# Substitutions in an antibody Fv against a Zetaproteobacteria toxin

The site on this Zetaproteobacteria toxin posed a problem of mixed chemistry. Its helices and strands placed acidic and basic side chains beside aliphatic ones, so a binder had to cover nonpolar surface without stranding charges away from water. Nothing was tested at the bench; all structures and effects on binding were computational predictions.

Target sequence, possibly a single domain: MPACKVKLSDLAVADLVNIENYTAKTWGEAQADKYLAQLEQRINWLAGHVQLGRSREDIEYGLFSFPEGHHIVFYRLNGSLLEVARILHESMDVTQQLSS

Starting Fv: VH: EVKLLESGGGLVQPGGSQKLSCAASGFTFELSWMSWVRQAPGKGLEWIGEINDDGSTANYTPSLKDKFIISRDNAKNTLYLQMSKVRSEDTALYYCARMALVRKDYWGQGTTLTVSS VL: DIVMTQAAFSNPVTLGTSASISCRSSKSLQYGNLAPNLYWYLQKPGQSPQLLIYQTRYRASGVPDRFSSSGSGTDFTLRISRVEAEDVGVYYCAQLYSITITFGGGTKLEIK

The predicted pose of the binder on its target:
């Protein structure tokens, strides 16, 4: 399958920044670099494997999720575009975070 | 420490073939999309193409796709560029790169291919 | 292919002042409200390229806050406040909007 183009929403970029800051403060810069690289690599992987995500129509029609580490990548498909909507900690209330 | 080290450059006759290698370490190579980018002497950057994490898909600059084949060996953490029917305009510094979607990329120092007749 | 156009040289600047570098694409890089897929790279003399800006407006890891970028559609600008000697080099814009990546021709930063 041809890969989708990846775009991160402004909220998803902010999610990554927050994750990096928290991880660096808690476990140091080296761990933050590694973990953020793993998140980005999963997102790139999803661009070529878009059907493997779990449907999240319980939250929003057309929304999908896929876990990585302690976070869940939420994304939409729009034609040949994979839009990363949010990257949320696995313990968060997903309905409230995505309804905003 | 992330490291990308290109090798395999040198002098090649026009019409010949060459295979460049890039040894990767310090990051999760097997999950990374990797790229080749070249720079002719005194010129700008030219993206050659990329290959996805498992090597199943490669994308190329259209004018180059019949000349270049990108491949990878994840067991050896190595990226390859196979070039065929090289011409003088293929003389360049060839960079191996993990071009980031976000926040940070990795680039090697490049290996020089010289095509002369 | 999407053609990225840059002037070969910036307007010369005095150290400690601001510089602006322009980039234009032959096709809109905009997907609705999403940040355009326009990237900026710096190549210092004798060095490999390094990422400065991703998705038009976000600084890459380790990039000082005196670098900023803006733009939409087809027109983009990189700004460098308080230019330092270490900022000398060639600045490339690139589009990652299409499956193929294209770079601009590069703009060499000039200091008076």
């Amino acid at each position: 399958m041809p890969a989708c183009k990846v775009k991160l929403s402004d909220l998803a970029v902010a999610d990554l920044v927050n994750i990096e800051n928290y991880t660096a403060k808690t476990w140091g810069e080296a761990q933050a670099d590694k973990y953020l690289a793993q998140l980005e690599q999963r997102i790139n992987w999803l661009a070529g494997h878009v059907q493997l995500g779990r449907s999240r129509e319980d939250i929003e029609y057309g929304l999908f999720s896929f876990p990585e580490g302690h976070h869940i990548v939420f994304y939409r498909l729009n034609g040949s575009l994979l839009e990363v909507a949010r990257i949320l900690h696995e313990s968060m209330d997903v309905t409230q975070q995505l309804s905003s | 420490e992330v490291k990308l080290l290109e090798s395999g450059g040198g002098l090649v006759q026009p019409g010949g073939s060459q295979k460049l290698s890039c040894a990767a370490s310090g990051f999760t190579f097997e999950l990374s999309w990797m790229s080749w980018v070249r720079q002719a002497p005194g010129k700008g950057l030219e993206w050659i193409g990329e290959i996805n994490d498992d090597g199943s898909t490669a994308n190329y600059t259209p004018s180059l796709k019949d000349k270049f084949i990108i491949s990878r060996d994840n067991a050896k953490n190595t990226l390859y560029l196979q070039m065929s029917k090289v011409r003088s305009e293929d003389t360049a510094l060839y960079y191996c790169a993990r071009m980031a979607l976000v926040r940070k990329d990795y680039w090697g120092q490049g290996t020089t291919l010289t095509v002369s007749s | 292919d999407i053609v990225m156009t840059q002037a070969a040289f910036s307007n010369p600047v005095t150290l400690g002042t601001s510089a602006s570098i322009s980039c234009r694409s032959s096709k809109s890089l905009q997907y609705g409200n999403l940040a355009p897929n326009l990237y900026w790279y710096l190549q210092k003399p004798g060095q490999s390229p390094q990422l400065l800006i991703y998705q038009t407006r976000y600084r890459a890891s380790g990039v000082p806050d005196r670098f900023s970028s803006s733009g939409s559609g087809t027109d983009f600008t990189l700004r460098i406040s308080r230019v330092e000697a270490e900022d000398v080099g060639v600045y490339y814009c690139a589009q990652l909007y299409s499956i193929t990546i294209t770079f601009g021709g590069g703009t060499k930063l000039e200091i008076k």

Numbering runs sequentially along each chain. Binder residues carry the prefix VH or VL, and unprefixed residues belong to the toxin. Each round modified the reference, the best design up to that point, and was compared with it.

## VH S32Y, VL Y54S and VL Y58I

Together, VH S32Y (CDR-H1), VL Y54S (framework) and VL Y58I (CDR-L2) ranked lower than the starting design, which remained the reference. VL Tyr58 had hydrogen-bonded to Asp10 while resting against Val13; isoleucine, lacking a hydroxyl, kept only the nonpolar contact. VL Ser54 lost a faint contact with Val13, while VH Tyr32 settled against Ala37 and Gln41. The missing hydrogen bond was a plausible cost, although it was not isolated.

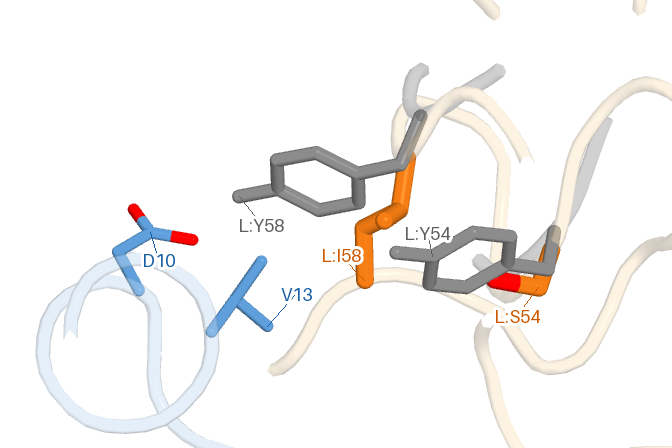
VL Y58I and Y54S near Asp10 and Val13, with old side chains gray, new ones orange and target residues blue. Only one of the repeated predictions is pictured each time, with dashes for its possible hydrogen bonds; the text counts only contacts that most of the models share.

## VH T28Y

The CDR-H1 substitution VH T28Y left the ranking essentially unchanged. Threonine had made no consistent contact, whereas tyrosine reached Lys34. Covering this flexible side chain apparently added little, and threonine was retained.

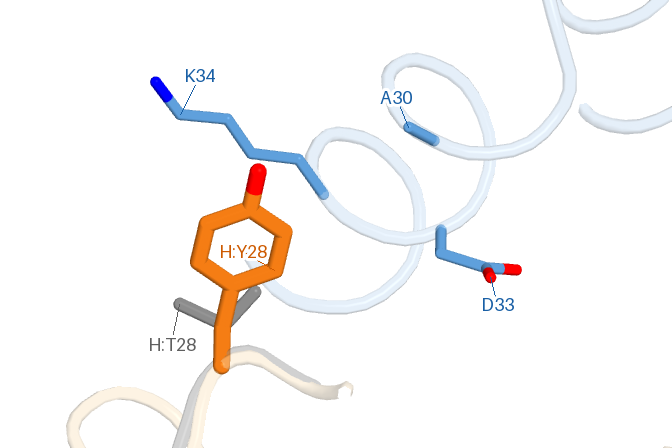
VH T28Y near Ala30, Asp33 and Lys34, with the old binder overlaid on the new pose.

## VH T28S

VH T28S came out level with the reference and was not kept. Serine only grazed Lys34. With large and small side chains faring alike, the position seemed permissive.

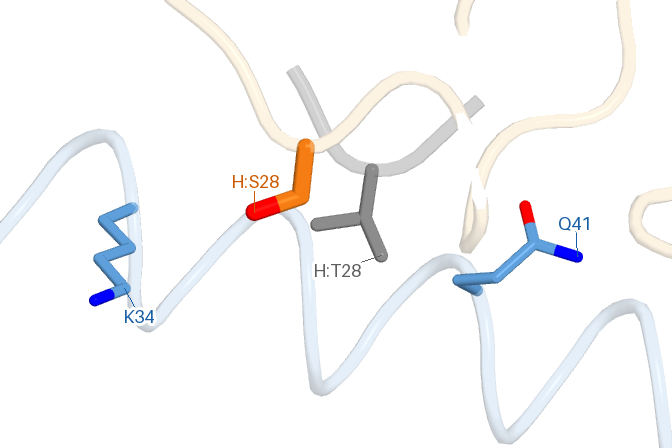
VH T28S with Lys34 and Gln41.

## VH L31E, VL Y31N and VL L96F

The calculation disfavored the combination of VH L31E (CDR-H1), VL Y31N (CDR-L1) and VL L96F (CDR-L3), and it was dropped. VH residue 31 traded packing against Gln41 for a salt bridge to Arg42. VL Asn31 only brushed Leu81, which tyrosine had covered, and VL Phe96 lacked the leucine's backbone hydrogen bond to Lys5. The new ion pair may have been too little to offset these losses.

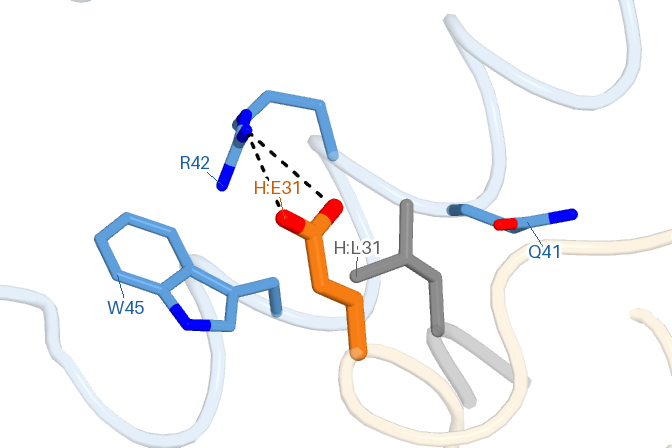
VH L31E with Gln41, Arg42 and Trp45.

## VH S32H and VH V102H

Pairing VH S32H with VH V102H (CDR-H3) gave no clear advantage, so the reference stood. VH His32 lay more fully against Gln41 than serine had. VH His102 preserved the valine's contacts with Leu8 and Glu40, still hydrogen-bonded to the latter, and reached Leu16. Meanwhile, VH Arg98 lost its salt bridge to Glu40, possibly cancelling any gain.

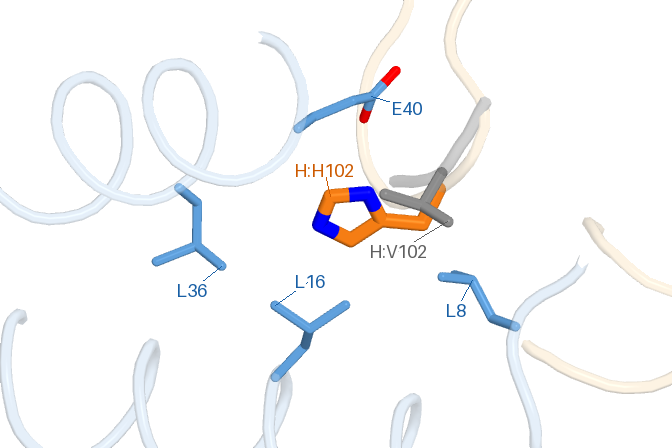
VH V102H among Leu8, Leu16, Leu36 and Glu40.

## VH R98V

With VH R98V in CDR-H3, the design ranked about the same and was set aside. Valine could not replace the arginine's salt bridge to Glu40, but hydrogen bonds appeared from VH Trp33 to the Asn44 backbone and from VH Asp53 to Trp45. The bridge therefore seemed dispensable or readily compensated.

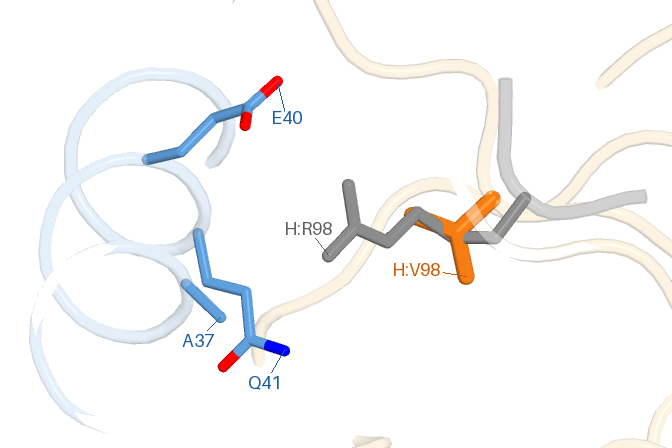
VH R98V with Ala37, Glu40 and Gln41.

## VH T28D, VL N37Y and VL S98G

VH T28D, VL N37Y (CDR-L1) and VL S98G (CDR-L3) were jointly neither favored nor disfavored, and none was adopted. VH Asp28 scarcely met Gln41. VL Tyr37 maintained the asparagine's contact with Lys7 and added a hydrogen bond to the Leu8 backbone, but backbone bonds from VL residue 98 to Lys5 and VL Ala35 to Lys7 disappeared. Interactions along this strand appeared to have been exchanged without net gain.

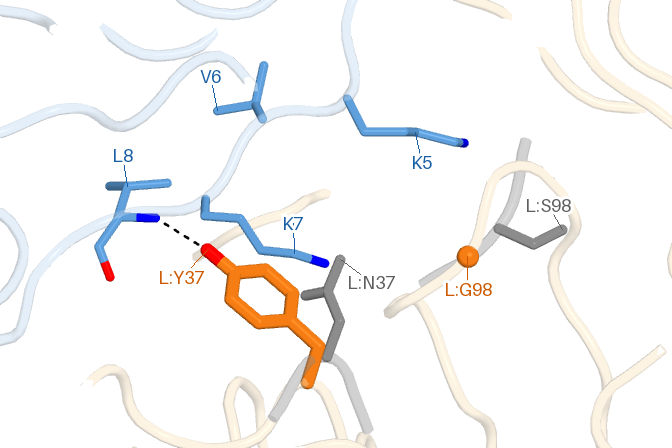
VL N37Y and S98G beside Lys5, Val6, Lys7 and Leu8.

## VH T57S

The prediction barely distinguished VH T57S, in CDR-H2, from the reference, which was retained. Removing the methyl group ended a marginal contact with Met1. The bridge from VH Arg98 to Glu40 also lapsed, again without evident cost.

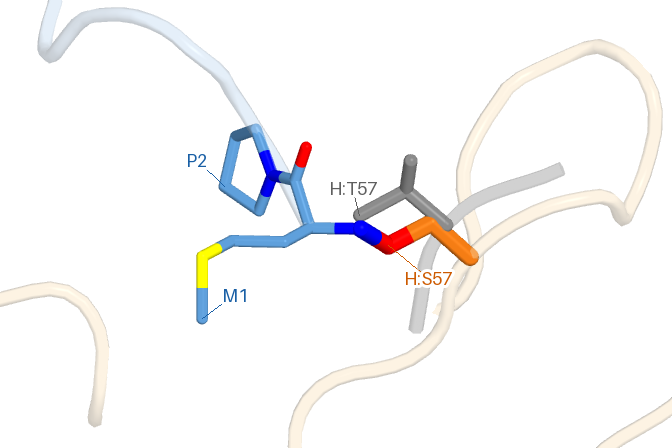
VH T57S near Met1 and Pro2.

## VH M99F and VL Y97D

VH M99F (CDR-H3) with VL Y97D (CDR-L3) came out ahead in the prediction and became the reference. VL Tyr97 had only skimmed Lys5, whereas aspartate formed a salt bridge with Lys7, a natural match for this basic strand. VH Phe99 lightly touched Glu40, where methionine had made no lasting contact, and nearby VH Leu101 gained packing against Ile43. Either substitution could have contributed.

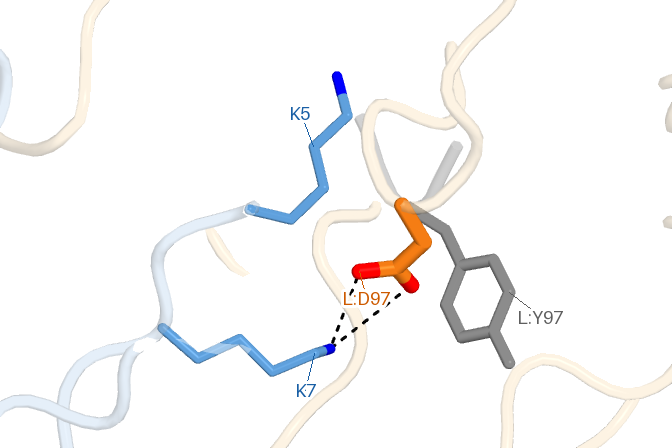
VL Y97D with Lys5 and Lys7.

## VH R103K and VL R57M

The ranking held steady after VH R103K (CDR-H3) and VL R57M (CDR-L2), and both arginines stayed. VH Arg103 had bridged Glu20 and Asp33 and lain against Leu36; lysine engaged only Glu20. VL Met57 gave up the arginine's salt bridge to Asp10. The lost ion pairs may have contributed little beyond the cost of desolvating them.

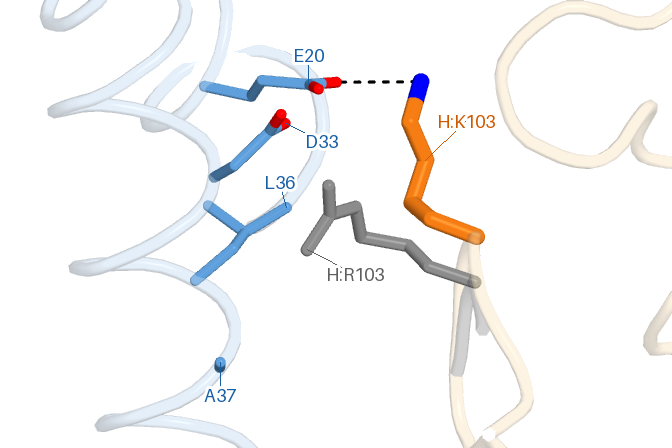
VH R103K with Glu20, Asp33, Leu36 and Ala37.

## VH L101M

VH L101M, in CDR-H3, ranked far higher and was carried forward. Leucine had contacted Val6, Glu40, Ile43 and Asn44, with a backbone hydrogen bond to Glu40. Methionine retained only the packing against Glu40 and Ile43, so local contacts did not explain the gain. The pose shifted, however, and VH Thr28 exchanged a hydrogen bond to Gln41 for bonding to Asp33 and contact with Ala37. Replacing leucine may have let the whole Fv settle more favorably.

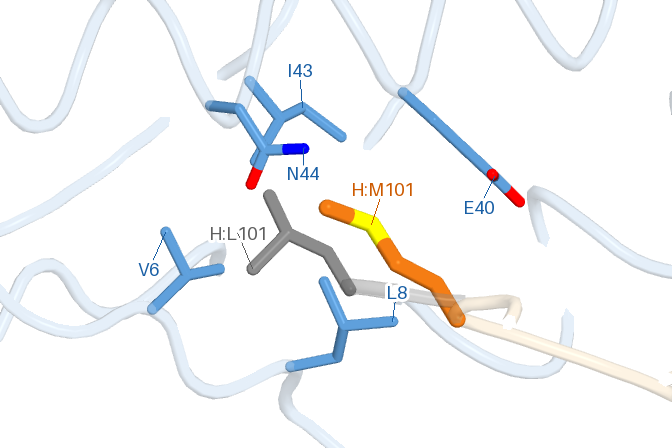
VH L101M among Val6, Leu8, Glu40, Ile43 and Asn44.

## VH F27S and VL D97Y

Combining VH F27S (CDR-H1) with the reversion VL D97Y produced a near tie, leaving the reference in place. VH residue 27 swapped a faint contact with Asp33 for one with Lys34. VL Tyr97 lost the bridge to Lys7 and only grazed Lys5, while VH Lys104 replaced VH Thr28 and VH Tyr106 as a partner for Asp33. VL Asp97 thus appeared nonessential in this setting.

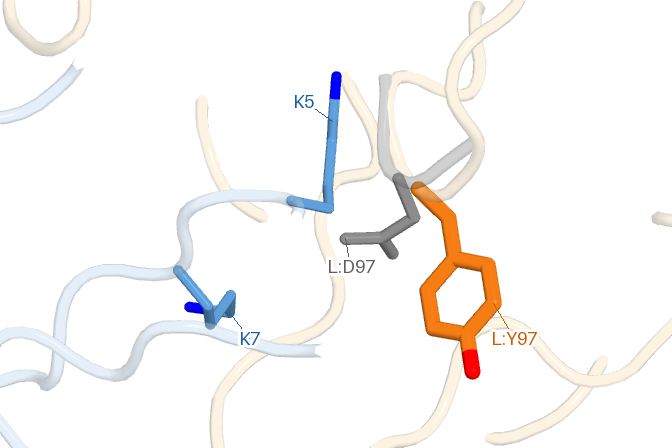
VL D97Y with Lys5 and Lys7.

## VH M101W and VL Y31I

VH M101W together with VL Y31I ranked neither higher nor lower and was not taken forward. Tryptophan extended the methionine's contacts to Val6, Leu8 and Asn44, and VL Ile31 covered Lys7 and Leu81 as tyrosine had. Elsewhere, VL Asn37 and VL Gln55 lost hydrogen bonds to the Val6 and Leu8 backbone, respectively. The site accommodated a bulky ring, perhaps at the expense of neighboring interactions.

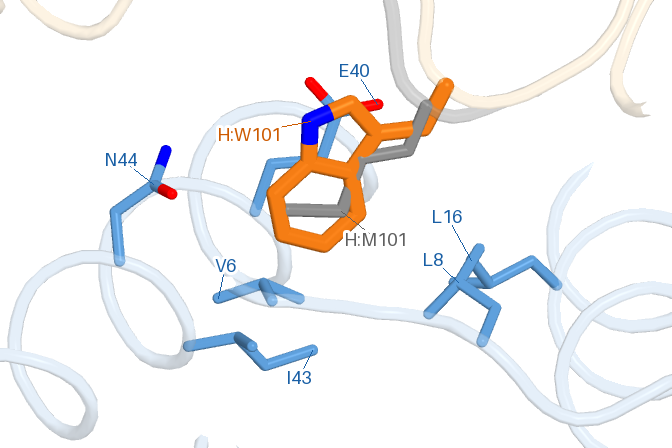
VH M101W among Val6, Leu8, Leu16, Glu40, Ile43 and Asn44.

## VL S98G

Tested alone, VL S98G made no appreciable difference to the ranking, and serine was kept. The hydrogen bond to Lys5 survived, as suited an interaction made through the backbone, although the bond from VL Ala35 to Lys7 was lost.

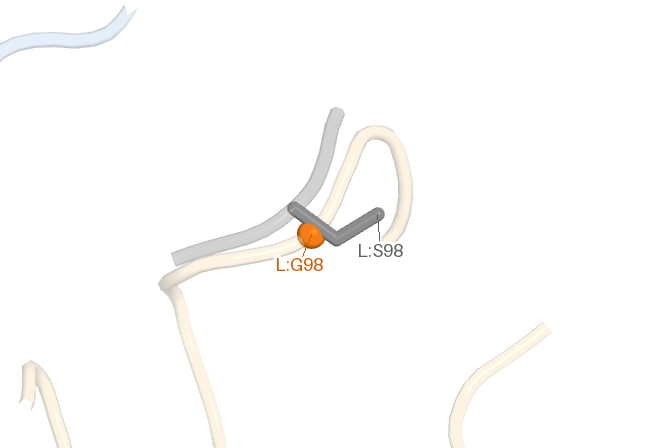
VL S98G, with no target residue near enough to be drawn.

## VH A100R, VL Y31D and VL N37K

The calculation favored VH A100R (CDR-H3), VL Y31D and VL N37K as a set, and all were adopted. VH Ala100 had hardly reached Glu40, whereas arginine bridged both Glu20 and Glu40. VL Asp31 preserved the tyrosine's packing against Lys7 and Leu81 while adding salt bridges to Lys5 and Lys7. VL Lys37 kept the hydrogen bond to the Val6 backbone and also lay against Lys7. Charge matching on both patches was a likely explanation, though individual contributions were unresolved.

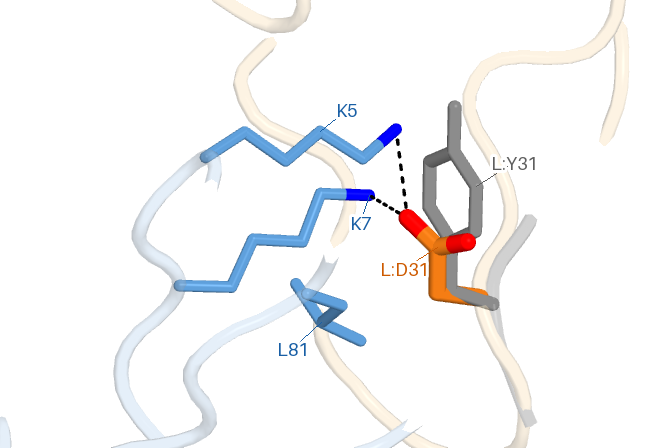
VL Y31D with Lys5, Lys7 and Leu81.

## The resulting design

The best design carried VH M99F, A100R and L101M with VL Y31D, N37K and Y97D. It ranked far higher than the start, and its interface was predicted with confidence.

Final Fv: VH: EVKLLESGGGLVQPGGSQKLSCAASGFTFELSWMSWVRQAPGKGLEWIGEINDDGSTANYTPSLKDKFIISRDNAKNTLYLQMSKVRSEDTALYYCARFRMVRKDYWGQGTTLTVSS VL: DIVMTQAAFSNPVTLGTSASISCRSSKSLQDGNLAPKLYWYLQKPGQSPQLLIYQTRYRASGVPDRFSSSGSGTDFTLRISRVEAEDVGVYYCAQLDSITITFGGGTKLEIK

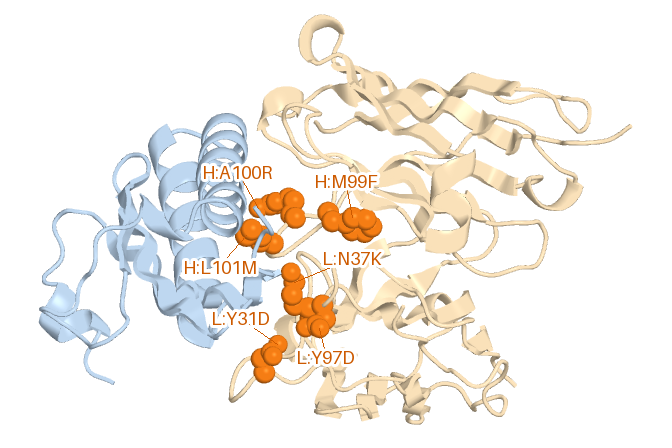
The final complex, with the target pale blue, the binder pale orange and side chains that differ from the start as orange spheres.

## What the target asked of a binder

The predictions favored a basic and nonpolar CDR-H3 against the helices: arginine at VH 100 for Glu20 and Glu40, a positive charge at VH 103 for Glu20, and valine at VH 102 against Val13, Leu16 and Val17. At VH 101, beside Ile43, methionine gave the clearest single gain over leucine, and tryptophan appeared tolerated.

Opposite Lys5 and Lys7, the favored designs placed aspartates at VL 31 and VL 97, although each arrived with other substitutions and the latter proved replaceable. VL Leu34 and VL Lys37 added packing against Lys7, while VL Tyr58 suited the adjacent Asp10 and Val13.

The calculation disfavored combinations that removed the VL Tyr58 hydrogen bond, or that sacrificed packing at VH 31 and VL 31 along with a backbone bond to Lys5. Those changes were best avoided, and substitutions at VH 28, VH 57 and VL 98 offered little. Extra contacts alone did not reliably improve predicted binding.